A nanobody against an Smr domain-containing protein from Flavobacteriales

The binder covered a patch of this Flavobacteriales Smr domain-containing protein where a helix bearing both acidic and hydrophobic side chains lay beside loops and a stretch near the C-terminus. All structures here were computed, and outcomes reflect predictions about the interface rather than affinities anyone measured.

Target sequence: MKNKIDLHGLSHENALIQVEEFLLMNSFRNDLELELITGNSPKLQEKIINRILNKHNYTYYIPEYNRGMMYITDSKIY

Starting nanobody: EVQLVESGGGLVQAGGSLRLSCVASGIIISINIMAWYRQPPGNERDWVATIYLDRTFYADSVKGRFTVSRDNAKNTLYLQMNSLEPEDTATYYCWDRNNRIWGQGTLVTVSS

A model of the two together, with the target as the first chain:
Amino acid sequence: MKNKIDLHGLSHENALIQVEEFLLMNSFRNDLELELITGNSPKLQEKIINRILNKHNYTYYIPEYNRGMMYITDSKIY
Amino acid sequence: EVQLVESGGGLVQAGGSLRLSCVASGIIISINIMAWYRQPPGNERDWVATIYLDRTFYADSVKGRFTVSRDNAKNTLYLQMNSLEPEDTATYYCWDRNNRIWGQGTLVTVSS
């Protein structure tokens, strides 16, 4: 459970801050894998994707079996 | 066209200080995630520090001794290194995460 953030109950602003600060603190990791528990909130997920993940070129997916979760990975450092 | 160029490396005695510079050309680094890495002789590159806007982050081994900063008008990233130890000997690299480019490095040698 090394890289997991539970965003339940956070305001969208606080959730965005937590996700971005975690990614910045771990920007050096080739093998970064971050699990976010967003709850079933497409608006929060879109904010995370557009304001953080696309802006900083992170890869993500939302599993079909659990739409309240997001997985974030980083491109290899080269 | 896009280039990061480090400078300021050299030979310094243990306990001394040194300031490294990384000048960016062909890109604007003011809103990018920028970092310093170092590669000790015969070892892999290790993360040293990251700066994004006004936020800074440091590897445990350098906290309290190193300070990363940026001068946006000069499009330049800095690393102030104080209380240097022989274990800080490495080639220091500037890295722009957004563009995924490295500088060519500047050598820092800390003698005892």

Numbering runs sequentially along each chain, not by an antibody scheme. Target residues are marked as such, and all others are the nanobody's. At the start, CDR1 and CDR2 met the area around target Leu24 and His56, CDR3 reached target Asp74, and framework aromatics rested on target Phe28 and Ile77. Each mutant was built on the best design so far, the current lead, which was initially the starting nanobody.

With isoleucine in place of Tyr52 in CDR2 and phenylalanine in place of Asn98 in CDR3, the binder was predicted to hold the target far more loosely than the current lead did. Tyr52 had packed against target Leu24 and His56 and hydrogen-bonded to target Lys55, while Asn98 had only grazed the latter two. The mutant could not be placed on the target with confidence, and this pairing alone could not show which substitution was responsible.

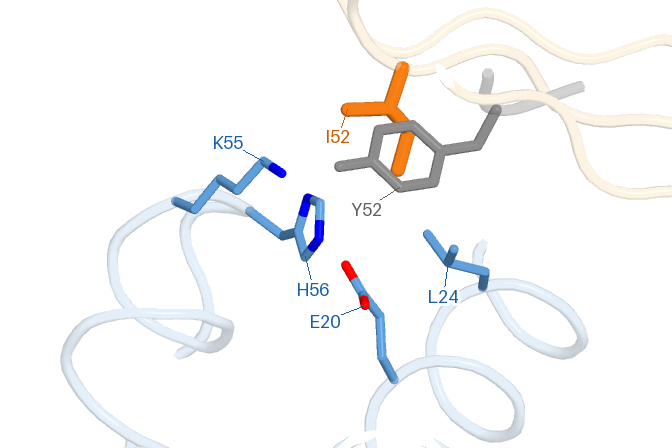
Isoleucine in place of Tyr52 near target Leu24, Lys55 and His56, with the old side chain gray, the new one orange and target residues blue. In every panel, a dashed line is a polar contact in that particular model; the text counts only contacts that most of the models share.

Threonine in place of Arg100 in CDR3 was flagged as probably making no difference to predicted affinity. The arginine had formed a salt bridge with target Asp74 and hydrogen bonds to the backbone of target Asn57 and Ser75. Threonine simply lay against target Asn57, but Asn98 gained hydrogen bonds to target His56 and the backbone of target Lys55, which may have compensated. The lead was unchanged.

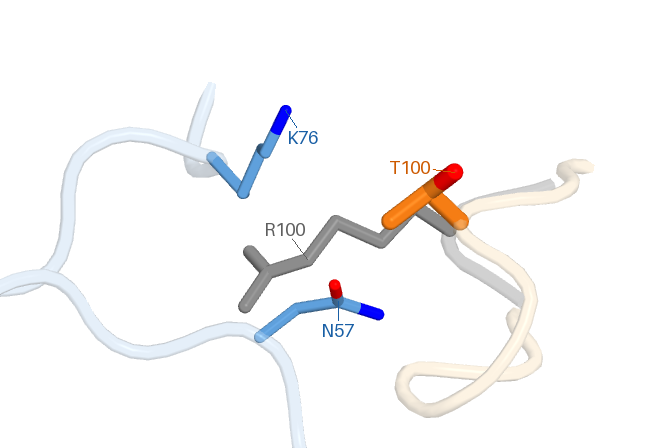
Threonine in place of Arg100 near target Asn57 and Lys76, with the old binder laid onto the new pose.

The mutant with lysine in place of Arg100 was computed to be about as strong a binder as the current lead, which stayed. Lysine kept the positive charge but lost the salt bridge and only brushed target Ser75. The arginine's polar contacts therefore seemed dispensable.

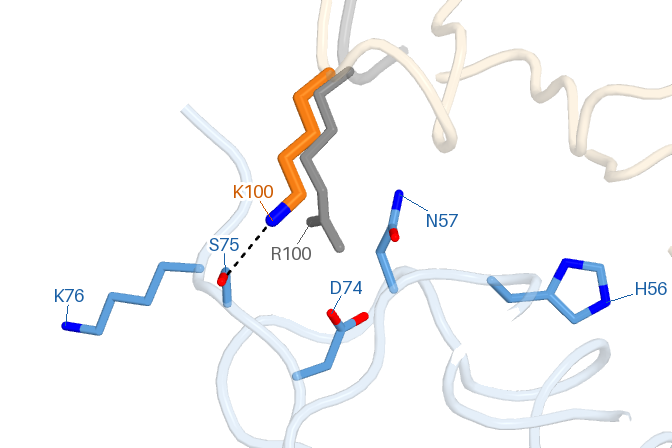
Lysine in place of Arg100 near target Asn57, Asp74 and Ser75.

Proline in place of Arg97 in CDR3 shifted predicted binding sharply for the worse, leaving no reliable pose. Arg97 had hydrogen-bonded to the backbone of target His56, lain against target Tyr58 and formed a salt bridge with target Asp74. Proline has neither the reach nor the charge for this, and its ring may also have distorted the loop.

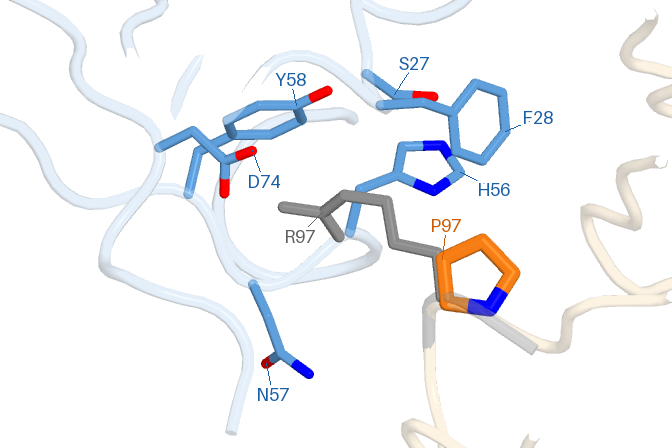
Proline in place of Arg97 near target His56, Tyr58 and Asp74.

Checked in silico, valine in place of Arg100 looked like a wash and was not kept. Valine made only glancing contact with target Asn57, and framework Tyr37 lost its packing on target Phe28. In apparent exchange, the backbone of Arg97 bonded to target Asn57, and Asn98 gained the same hydrogen bonds as in the threonine mutant.

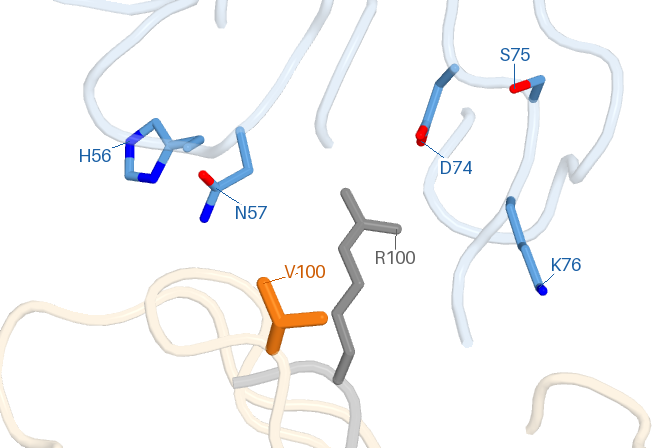
Valine in place of Arg100 near target Asn57, Asp74 and Ser75.

With isoleucine in place of Tyr52 as the only substitution, the modelled hold on the target was far looser than the current lead's. Again no dependable pose emerged, so this change was damaging even without phenylalanine at position 98. Isoleucine is hydrophobic, but it lacks the flat ring and hydroxyl that presumably let tyrosine cover target Leu24 and His56 while bonding to target Lys55.

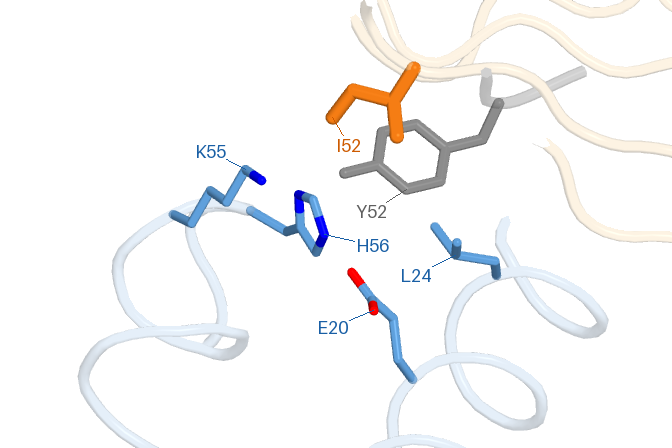
Isoleucine alone in place of Tyr52 near target Glu20, Leu24, Lys55 and His56.

Aspartate in place of Thr50 in CDR2 was flagged for a predicted loss of affinity. Threonine had hydrogen-bonded to target Ser27, and the mutant's position on the target was uncertain. A carboxylate is costly to strip of water, and it may have found no positive partner here to repay that cost.

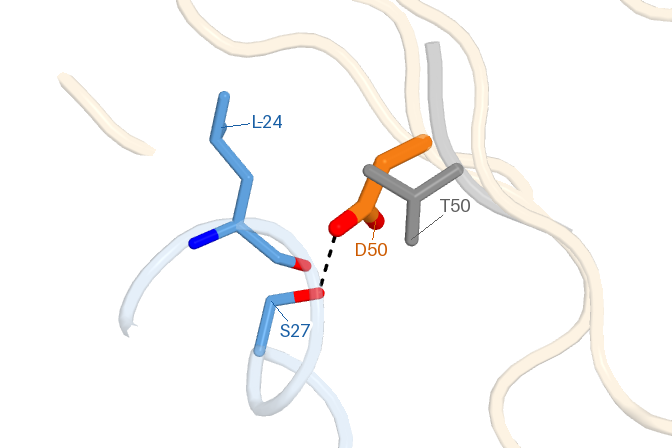
Aspartate in place of Thr50 near target Leu24 and Ser27.

The mutant with phenylalanine in place of Tyr52 and lysine in place of Arg100 was a weaker predicted binder than the current lead, with no trustworthy pose. Because the lysine had been neutral alone, suspicion fell on the missing tyrosine hydroxyl, without which the side chain could not bond to target Lys55. Phenylalanine was not tested separately, so a combined effect remained possible.

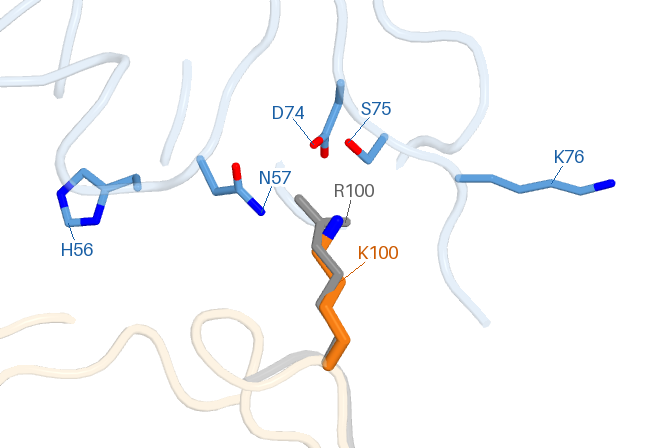
Lysine in place of Arg100 near target Asp74 and Ser75, with the mutant laid onto the earlier design's pose.

Leucine in place of Arg97 moved computed binding in an unfavorable direction, and the model did not settle on a convincing complex. Leucine is easier on a backbone than proline, but it cannot pair with target Asp74 or donate a side-chain hydrogen bond to the backbone of target His56. Hydrophobic bulk alone appeared insufficient here.

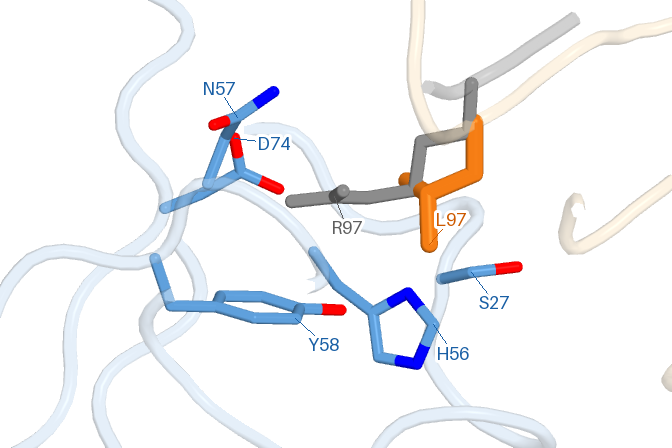
Leucine in place of Arg97 near target His56, Tyr58 and Asp74.

In the calculations, aspartate in place of Asn98 looked like an upgrade, and this mutant became the current lead. Where asparagine had hardly met the target, aspartate packed against target His56 and hydrogen-bonded to it, while its backbone bonded to target Asn57. Tyr52 also gained a hydrogen bond to target His56. A carboxylate is a strong acceptor, and it plausibly suited a spot bordered by histidine and lysine.

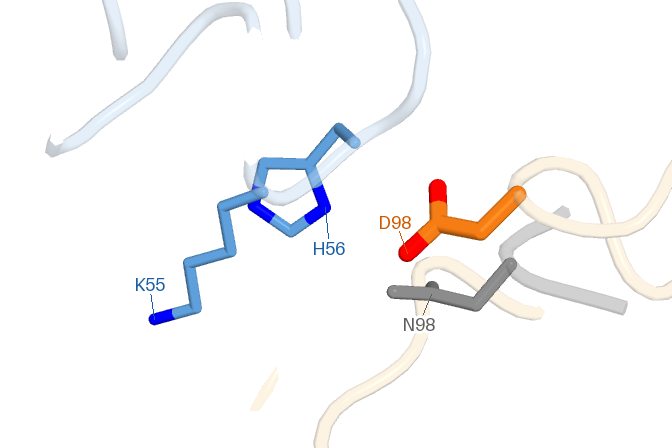
Aspartate in place of Asn98 near target Lys55 and His56.

With tryptophan in place of Arg55 in CDR2, the binder was expected to hold on about as tightly as the current lead, which was retained. Salt bridges to target Glu20 and Glu21 gave way to packing against those residues and target Leu24, and Tyr52 picked up packing and a hydrogen bond with target Glu20. The new contacts seemed roughly to repay the lost charge pairing.

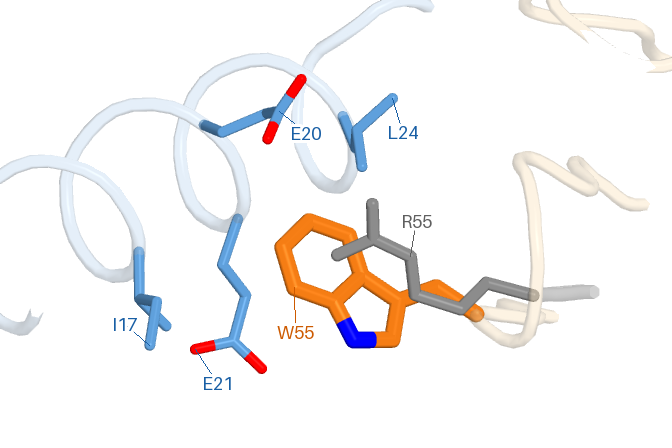
Tryptophan in place of Arg55 near target Glu20, Glu21 and Leu24.

Histidine in place of Tyr52 drew a flag for lower predicted affinity. The smaller ring still lay against target Leu24 and His56, but the hydrogen bonds to target Lys55 and His56 were gone. This suggested that the reach of the tyrosine hydroxyl mattered as well as the packing.

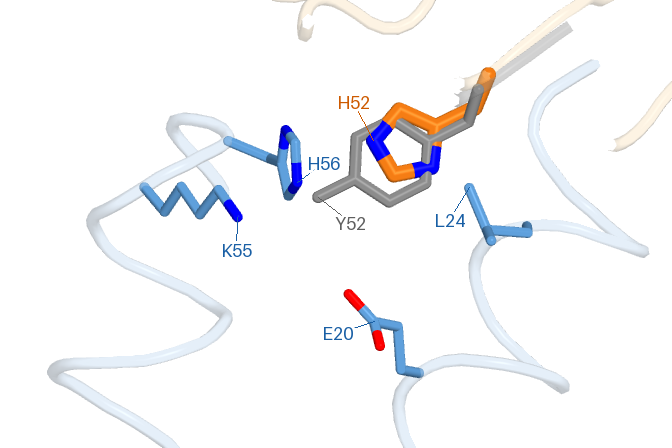
Histidine in place of Tyr52 near target Leu24, Lys55 and His56.

The mutant with arginine in place of both Tyr52 and CDR3's Asn99 was modelled as a weaker binder than the current lead. Arg52 preserved the packing but lost the hydrogen bonds and brought a positive charge close to target Lys55. Position 99 had no persistent target contact before or after, making position 52 the likelier cause, although neither substitution was isolated.

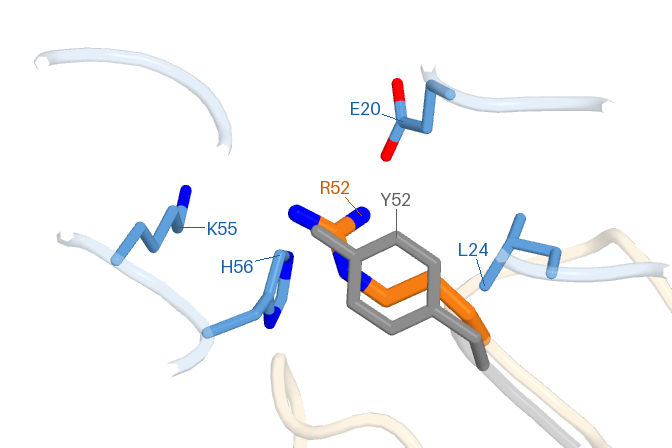
Arginine in place of Tyr52 near target Glu20, Leu24, Lys55 and His56.

Aspartate in place of Thr50, now introduced alongside Asp98, shifted predicted binding strongly for the worse and gave no credible pose. In this lead the threonine only skimmed target Ser27, so a lost hydrogen bond was a poor explanation. An unwelcome negative charge fitted both results at this position better.

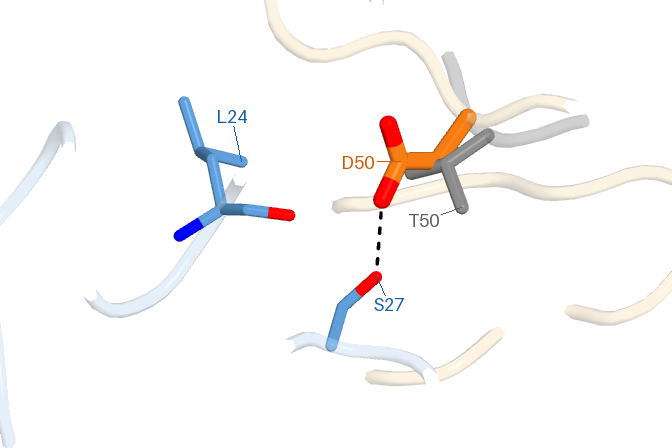
Aspartate in place of Thr50, in the Asp98 background, near target Leu24 and Ser27.

Assessed computationally, tyrosine in place of Arg100 looked like a downgrade. It exchanged the salt bridge with target Asp74 for a hydrogen bond to target Ser75 and packing against target Lys76 and Tyr78. Earlier mutants had lost that bridge harmlessly, so the contacts did not explain the result. The bulky ring or the different background may have mattered.

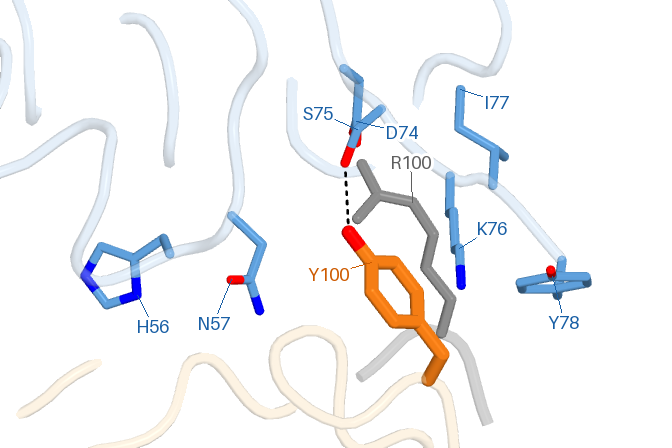
Tyrosine in place of Arg100 near target Asp74, Ser75, Lys76 and Tyr78.

With leucine in place of Phe57 in CDR2 and lysine in place of Arg97, the binder was predicted to grip more tightly than the current lead, and both substitutions were carried forward. Leucine kept the packing on target Leu24 and Met25, and lysine kept the contacts with target His56, Tyr58 and Asp74. Elsewhere, the backbone of Ile31 in CDR1 gained a hydrogen bond to target Lys55, Tyr52 traded its bond to that lysine for bonding and packing with target Glu20, and Arg100 lost its salt bridge. The smaller side chains may have let the binder settle differently, but neither could be credited alone.

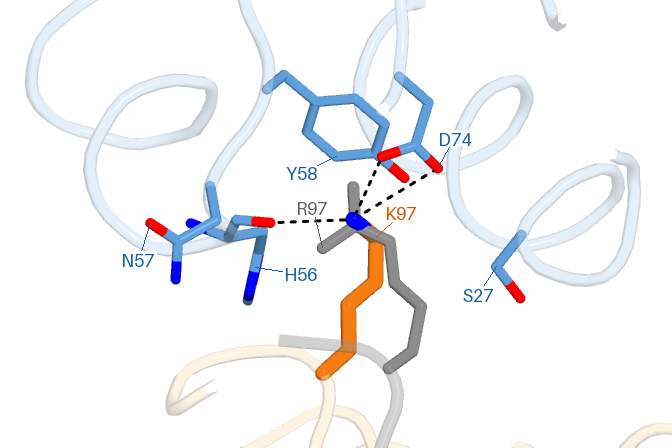
Lysine in place of Arg97 near target His56, Tyr58 and Asp74.

Tryptophan in place of Arg55, this time alongside Leu57 and Lys97, was flagged for a predicted affinity gain and was kept. The arginine had paired with target Glu21 and rested on target Leu24, whereas tryptophan lay across target Leu24 and Met25. Ile33 and Thr50 gained packing on target Phe28, and framework Asp60 formed a salt bridge with target Arg29. The same substitution had been neutral beside Phe57, so the smaller leucine may have opened the hydrophobic part of the helix to the ring, although other differences between the leads could have contributed.

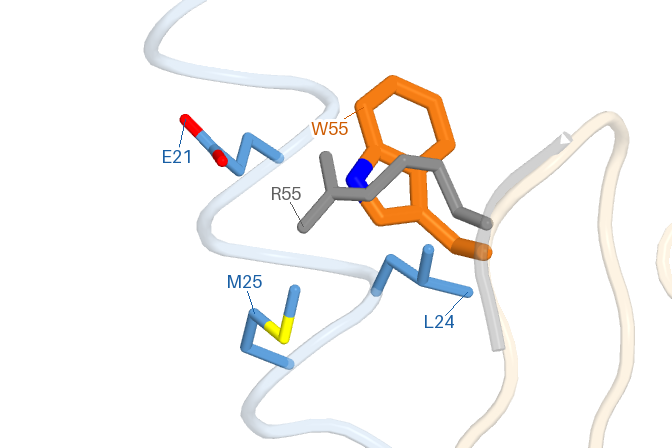
Tryptophan in place of Arg55, in the Leu57 and Lys97 background, near target Glu21, Leu24 and Met25.

That mutant was the best design overall, carrying Trp55, Leu57, Lys97 and Asp98. It was predicted to bind far better than the starting nanobody, with a confidently modelled interface.

Final nanobody: EVQLVESGGGLVQAGGSLRLSCVASGIIISINIMAWYRQPPGNERDWVATIYLDWTLYADSVKGRFTVSRDNAKNTLYLQMNSLEPEDTATYYCWDKDNRIWGQGTLVTVSS

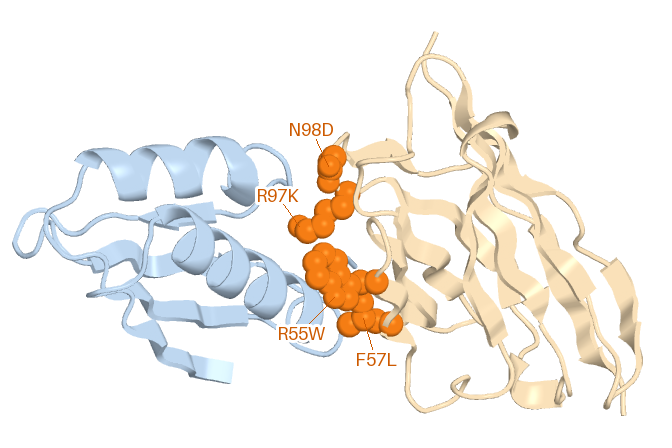
The whole final complex, with the target pale blue, the binder pale orange and side chains that differ from the start as orange spheres.

The predictions favored hydrophobic cover over target Leu24, Met25 and Phe28, supplied by Ile33, Trp47, Thr50, Trp55 and Leu57, with Tyr37, Trp95 and Trp102 resting on target Ile77. Of these, only positions 50, 55 and 57 were varied, and tryptophan at 55 helped only in the background containing Leu57 and Lys97. Around target His56, the models favored tyrosine at 52 for both packing and hydrogen bonding, a long positive side chain at 97 to reach target Asp74, and aspartate at 98, which in the final design also formed a salt bridge with target Lys55. Position 100 accepted threonine, lysine or valine in the starting background. The predictions argued against any of the replacements tried for Tyr52, aspartate at 50, proline or leucine at 97, and tyrosine at 100.